The target was a DUF5678 domain-containing protein from the Asgard group, possibly a single domain of it.

Target: MSVLIKNVKKELYARFKAKAAMKGLKLSEAFEEAMIKWINEDSPQTEEDKERALNNATLRRIRAELIKEHENEWVVISSGKLIGIYTDRERAIKAIRENNLEGKCNIVTPVKPLRRKVSIRYRRKE

Starting antibody Fv, each chain numbered sequentially: VH: EVQLVESGGGLVQPGKSLKLSCEASGFPFGGYFMHWVRQAPGRGLESVAYILNTPNLKKYADAVKGRFTVSRDNAKNLLFLQMNILKSEDTAMYYCARDDPEEDYWGQGTMVTVSS VL: DIQMTQSPSSLPASLGDRVTINCQASQDIEYDVNWYQQKPGKAPKLLIYYANFLADGVPSRFSGSGSGRDSSFTISSLESEDIGSYYCQQDEELLITFGPGTKLEIK

Predicted starting complex, target first:
């Protein structure tokens, strides 16, 4: 596929070509690599997006096992790690404070089958 | 500095038992999920056992279910693997590893040889 | 039980080559694939996590991609220190499983 792109800064394009040559890439391969990187960087691109992705991955990984012995208990996950399992929501929220997690994107949810879940985003902007 | 040091390997006859230990230092051990991975000589990596922060949640590979037990002592920063009814196919380097979604650490391994 | 397959099993390559290793899971694992490097006599080292995130201290010539059942790992320009074995690994389930490995060798 051929594409015409106008109004590209000459200096920027020259640097792009030089880097492609340094990496041993054809110009088309370099454009493809750059486009893939740009597309992937939009999702998940922020530290919050990465934290959310890792937390959800951990929850998916452990939910089935937790349901066996911890159904209706409350799980706390931060930075992709299980912080703890608690008998009620109040203790789970307390654990956020005790572990200094108020500034992070956390999962706080009861352990239940995937019919419905409560997601609590614990983030402060001041 | 994070360190994991395995011990307790050796030569053992089939049908016998062996207990491996892993001593952790340099990080808050009780807050991390831990696992054992083995590698037979010249072979690939094979997961053996997994233990969550709470000692009640353990998972085993099919090849070792009913024979191996993983446990930990968070106060002493120790991870254990009790290996019973050992078979020749259990011969491998055994690594303990810290499970972290962004950064992992592995010990140097301890060798277990099961031979008559 | 999630089984992981890997291709090729052995990969001879020249310095400066673009190298790609493929991995396939027996079921959908979304983005829950990691890539490890193992040098002879050494423990494995994490390179890529969650399909395409680069672990700390890992050179940018390493990359990963993929979702669902299919994943790939790429070295954009092979260097001599990149020789070793490479493993994909899933952590979609509690018990992790590894691919059989790819031995990367100088041609």
């Amino acid at each position: 596929m051929s594409v015409l792109i106008k109004n590209v800064k000459k200096e920027l394009y020259a640097r792009f070509k030089a880097k492609a040559a340094m990496k041993g890439l054809k110009l088309s391969e370099a454009f493809e690599e750059a486009m893939i990187k740009w597309i992937n960087e939009d999702s998940p691109q922020t530290e919050e997006d990465k934290e959310r992705a890792l937390n959800n991955a951990t929850l998916r990984r452990i939910r089935a096992e937790l349901i066996k012995e911890h159904e209706n208990e409350w799980v706390v996950i931060s930075s992709g790690k299980l912080i703890g399992i608690y008998t009620d929501r109040e203790r789970a929220i307390k654990a956020i404070r005790e572990n200094n997690l108020e500034g992070k994107c956390n999962i706080v949810t009861p352990v239940k089958p995937l019919r419905r879940k409560v997601s609590i985003r614990y983030r402060r902007k001041e | 500095e994070v360190q994991l040091v395995e011990s307790g390997g050796g030569l053992v006859q089939p049908g016998k038992s062996l207990k491996l230990s892993c001593e952790a230092s340099g990080f808050p051990f009780g807050g991390y999920f831990m696992h054992w991975v083995r590698q037979a000589p010249g072979r690939g990596l094979e997961s053996v056992a997994y233990i969550l922060n709470t000692p009640n949640l353990k998972k085993y590979a099919d090849a070792v279910k009913g024979r191996f037990t993983v446990s930990r002592d968070n106060a002493k920063n120790l991870l254990f693997l009790q290996m019973n009814i050992l078979k020749s196919e259990d011969t491998a380097m055994y690594y303990c590893a810290r499970d972290d979604p962004e950064e992992d650490y592995w010990g140097q391994g301890t060798m277990v040889t099961v031979s008559s | 039980d999630i089984q992981m397959t890997q291709s090729p099993s052995s990969l001879p390559a020249s310095l400066g080559d673009r190298v790609t290793i493929n991995c396939q899971a027996s079921q959908d694992i979304e983005y829950d694939v990691n890539w490890y490097q193992q040098k002879p006599g050494k423990a494995p080292k994490l390179l890529i996590y969650y399909a395409n995130f680069l672990a700390d201290g890992v050179p940018s010539r390493f990359s990963g991609s993929g979702s669902g059942r299919d994943s790939s790992f790429t070295i954009s320009s092979l260097e001599s220190e990149d020789i070793g074995s490479y493993y994909c690994q899933q952590d979609e389930e509690l018990l992790i499983t590894f691919g059989p490995g790819t031995k990367l060798e100088i041609k």

All structures and binding changes described here were predicted rather than measured.

## Trial 1: VL Y31R

VL Tyr31, in CDR-L1, had no assignable contacts because the starting antibody could not be placed reliably. The mutation was predicted to enhance binding and gave the first working design. The arginine lay against target residues Asp42 and Ser43, its positive charge perhaps suiting this acidic loop.

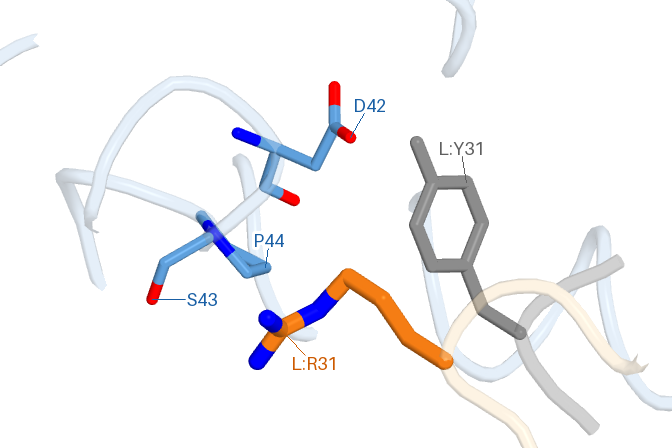
VL Y31R near target Asp42, Ser43 and Pro44, with the old side chain gray, the new orange and the target blue. Throughout, dashed lines are the polar contacts of just the one model drawn; the text follows the consensus of the predictions, so the two can differ.

## Trial 2: VH P55G

VH Pro55, in CDR-H2, made no consistent target contact. Predicted affinity fell sharply, and the mutation was discarded. No reliable pose remained, a loss the contacts did not explain.

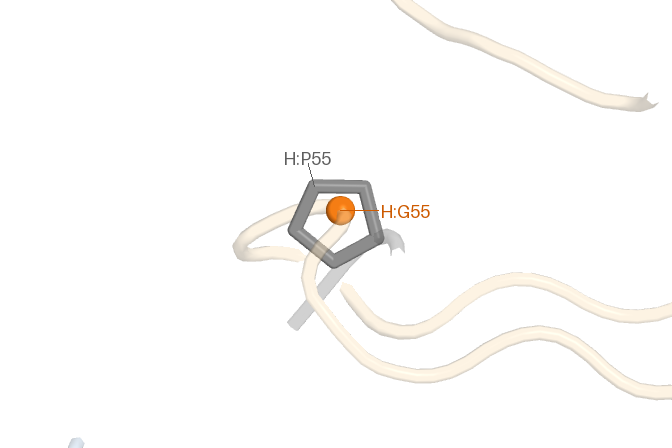
VH P55G, with no target residue close enough to draw.

## Trial 3: VH F33K/D99T and VL Y49K/Y50I

VH Phe33 packed against the target's Ile62 and Leu82, and VH Asp99 paired with its Arg61. VL Tyr49 hydrogen-bonded to target Lys50, while VL Tyr50 covered Pro44, Ala53 and Leu54. The variant was predicted to be a much poorer binder than the working design and could not be placed. Removing three aromatic rings and a salt bridge together probably cost too much.

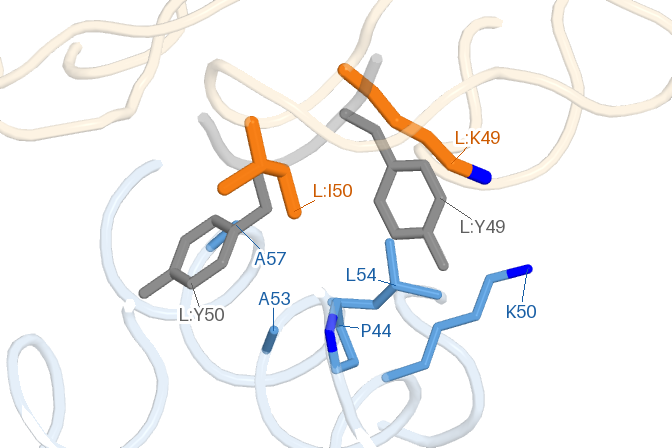
VL Y49K/Y50I near target Pro44, Lys50, Ala53, Leu54 and Ala57.

## Trial 4: VH D100E/E102N and VL I96L

In CDR-H3, Asp100 grazed target Lys81, and Glu102 paired with target Lys50 while touching Leu54. VL Ile96 brushed target Arg61. The set was predicted to reduce binding and was dropped. The longer VH Glu100 formed a salt bridge to Lys81 and VL Leu96 remained marginal, but VH Asn102 disengaged. That loss, with others at target Arg61 and Glu65, may have outweighed the new bridge.

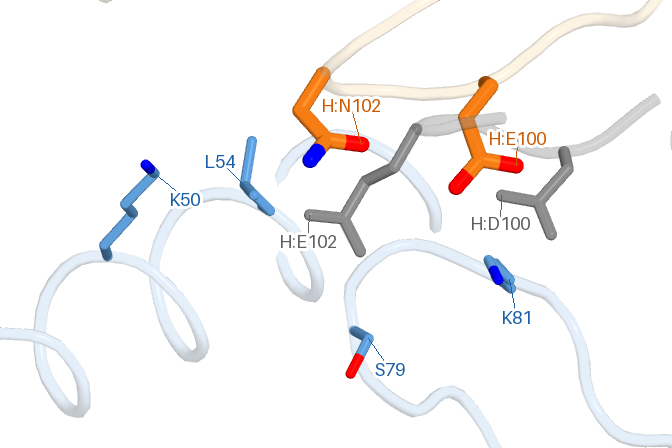
VH D100E/E102N near target Lys50, Leu54, Ser79 and Lys81.

## Trial 5: VH Y32W/L57H and VL R31M/L94Q

VH Tyr32 rested on target Lys81, VH Leu57 on Glu65 and Leu66, and VL Arg31 on Asp42 and Ser43. VL Leu94 touched target Glu65 and hydrogen-bonded to Arg61 through backbone. Computed affinity dropped steeply relative to the working design. The pose became unreliable, possibly because polar side chains replaced both leucines, although no mutation was isolated.

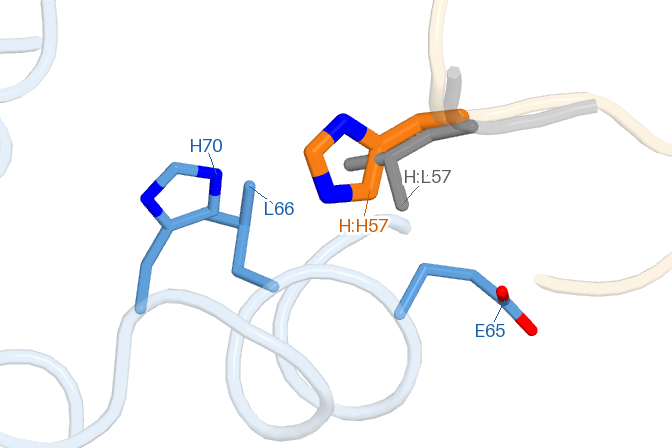
VH L57H, overlaid on the earlier pose, near target Glu65, Leu66 and His70.

## Trial 6: VH G31R/L57T/E102Y and VL Y50K

VH Gly31 skimmed target Leu82. VH Leu57 lay on target Glu65 and Leu66, VH Glu102 on Lys50 and Leu54, and VL Tyr50 on Pro44, Ala53 and Leu54. The modelled result was a far poorer binder, with no dependable pose. Losing a salt bridge while placing lysine on a nonpolar patch was a plausible cause.

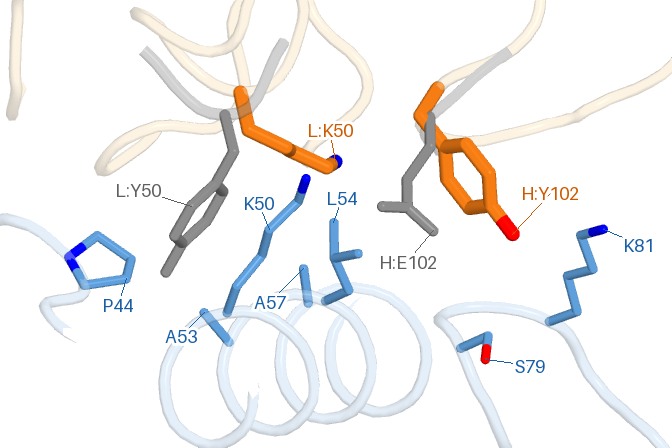
VH E102Y and VL Y50K near target Pro44, Lys50, Ala53, Leu54, Ala57, Ser79 and Lys81.

## Trial 7: VH T54V

VH Thr54, in CDR-H2, lightly touched the target's Leu82 and Ile85. The mutation was predicted to enhance binding and joined the working design. Valine made the same faint contacts, but exchanging a hydroxyl for a methyl group probably suited this hydrophobic strand surface.

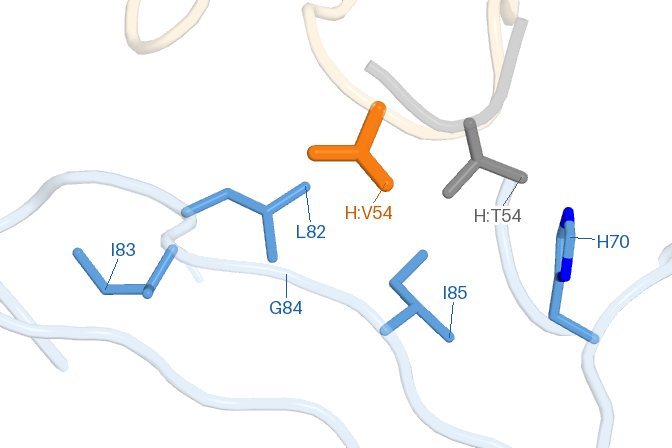
VH T54V near target His70, Leu82, Ile83, Gly84 and Ile85.

## Trial 8: VH P55G/E103D and VL R31K/I96P

VH Pro55 now lay against target His70 and Ile85, while VH Glu103 had no steady partner. VL Arg31 hydrogen-bonded to target Ser43, and VL Ile96 grazed Arg61. Predicted affinity increased, and all four mutations were carried forward. The new residues made little contact themselves, but VH Leu57 reached target His70 and VL Tyr49 reached Leu54, while contacts with Glu32, Ser43 and Pro44 lapsed. The antibody may have settled differently; the contrast with trial 2 suggested that the effect of VH Gly55 depended on its context.

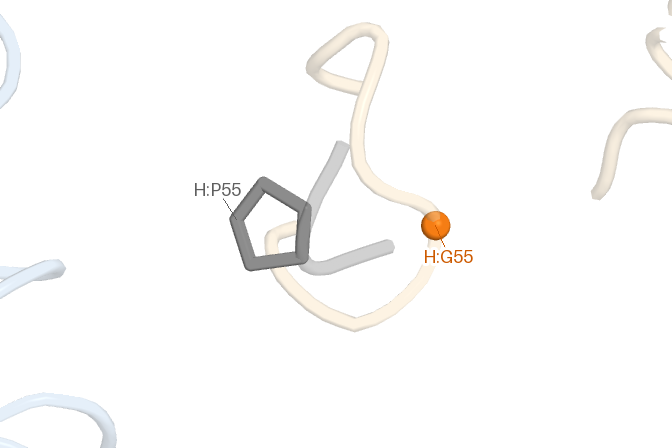
VH P55G, with the old binder overlaid on the new pose and no target residue close enough to draw.

## Trial 9: VH Y32L/L52R/N53H and VL Y50F

VH Tyr32 contacted target Lys81, VH Leu52 contacted Ile62, and VH Asn53 hydrogen-bonded to the Leu82 backbone. VL Tyr50 covered target Ala53, Leu54 and Ala57. The variant was predicted to be a much poorer binder and could not be positioned reliably. Arginine beside hydrophobic Ile62 seemed a likelier cause than the conservative VL mutation, though neither was tested alone.

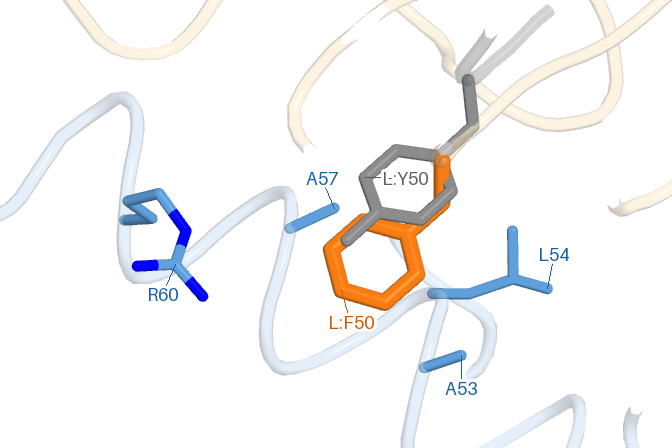
VL Y50F near target Ala53, Leu54, Ala57 and Arg60.

## Trial 10: VH L52I/E102N and VL L94I

VH Leu52 sat on target Ile62, VH Glu102 on Lys50 and Leu54, and VL Leu94 on Arg61 and Glu65. The mutations were predicted to reduce binding and were rejected. VL Ile94 added packing against Arg61 and Ile62, but VH Ile52 left Ile62 and VH Asn102 again disengaged. VL Tyr49 also lost its hydrogen bond to Lys50, suggesting that this side of the interface had loosened.

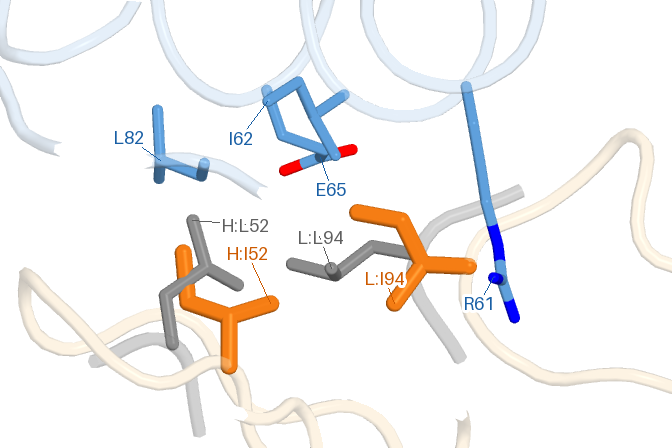
VH L52I and VL L94I near target Arg61, Ile62, Glu65 and Leu82.

## Trial 11: VH L57I and VL E30Y/E92L

VH Leu57 touched target Glu65, Leu66 and His70, while VL Glu30 and Glu92 both formed salt bridges with target Arg60. Computed affinity increased, and the variant became the working design. VH Ile57 kept Glu65 and Leu66, VL Tyr30 and Leu92 packed against Arg60, and VL Gly66 gained a backbone hydrogen bond to target Glu41. Because VL Asp32 also paired with Arg60, enclosing the arginine may have been worth more than additional acids.

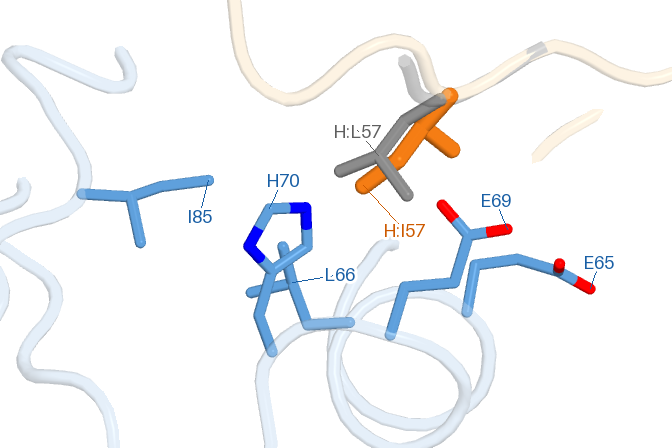
VH L57I near target Glu65, Leu66, Glu69, His70 and Ile85.

## Trial 12: VH Y32H

VH Tyr32, in CDR-H1, packed against target Lys81. The mutation was predicted to leave binding essentially unchanged and was not retained. Histidine only grazed the lysine, and the bonds from VH Asp100 to Lys81 and VL Gly66 to target Glu41 disappeared, implying that these contacts were dispensable.

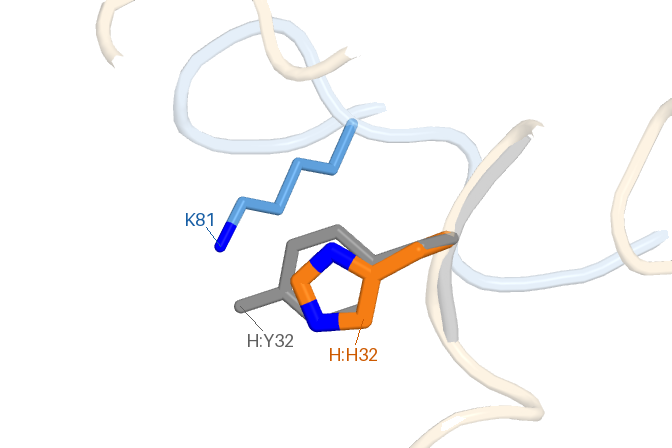
VH Y32H near target Lys81, with the old binder overlaid on the new pose.

## Trial 13: VH E102R and VL F53L/D91T

VH Glu102 paired with target Lys50 and touched Leu54, VL Phe53 lay on Pro44 and Lys50, and VL Asp91 brushed Arg61. Binding was predicted to change little, so the working design stood. Both new VL residues kept the old contacts. VH Arg102 retained Leu54 and paired with target Glu47 and Glu51 instead, so this mixed-charge helix apparently accepted either sign.

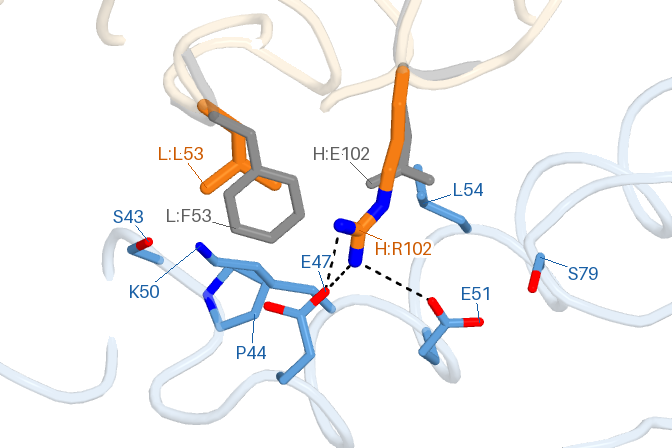
VH E102R and VL F53L near target Ser43, Pro44, Glu47, Lys50, Glu51, Leu54 and Ser79.

## Trial 14: VH I57L/P101A and VL N52I

VH Ile57 contacted target Glu65 and Leu66, VH Pro101 rested on Gly80, and VL Asn52 hydrogen-bonded to the Glu41 backbone. Predicted affinity decreased, and the set was discarded. VH Leu57 regained target His70 and VH Ala101 kept Gly80, but VL Ile52 traded the hydrogen bond for packing on Asp42. The salt bridge from VH Glu102 to Lys50 also vanished, perhaps because CDR-H3 was less rigid without proline.

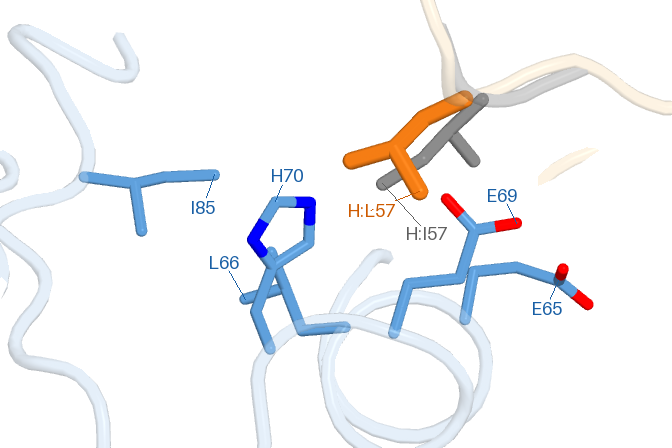
VH I57L near target Glu65, Leu66, Glu69, His70 and Ile85.

## The design and its target

The best design came from trial 11 and carried VH T54V/P55G/L57I/E103D and VL E30Y/Y31K/E92L/I96P. It had a confidently modelled interface and was predicted to bind far better than the starting antibody.

Final sequence: VH: EVQLVESGGGLVQPGKSLKLSCEASGFPFGGYFMHWVRQAPGRGLESVAYILNVGNIKKYADAVKGRFTVSRDNAKNLLFLQMNILKSEDTAMYYCARDDPEDDYWGQGTMVTVSS VL: DIQMTQSPSSLPASLGDRVTINCQASQDIYKDVNWYQQKPGKAPKLLIYYANFLADGVPSRFSGSGSGRDSSFTISSLESEDIGSYYCQQDLELLPTFGPGTKLEIK

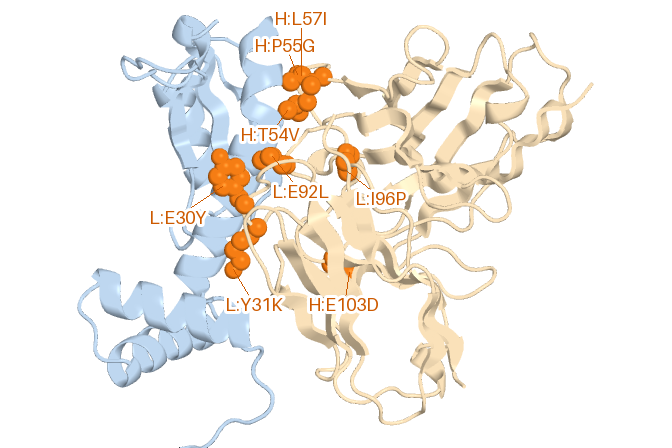
The final complex, with the target pale blue, the binder pale orange and mutated side chains as orange spheres.

The predictions favored nonpolar side chains over the target's hydrophobic patches: VH Phe33, Leu52, Val54 and Ile57 across Ile62, Leu66, Leu82 and Ile85, and VL Tyr49 and Tyr50 around Leu54. Target Arg60 suited one acid, VL Asp32, with packing from VL Tyr30 and Leu92. Target Arg61 was held by VH Asp99, VH Tyr50 and backbone hydrogen bonds involving CDR-L3. A long, charged residue suited VH position 102, while VL Lys31 and Asn52 supplied hydrogen bonds to the acidic edge at target Glu41.

The predictions disfavored polar or charged replacements on the hydrophobic patches and neutral residues at VH position 102, although these were only tested alongside other mutations. Glycine at VH position 55 was strongly disfavored in the early design and tolerated only in a later context that included VH Val54.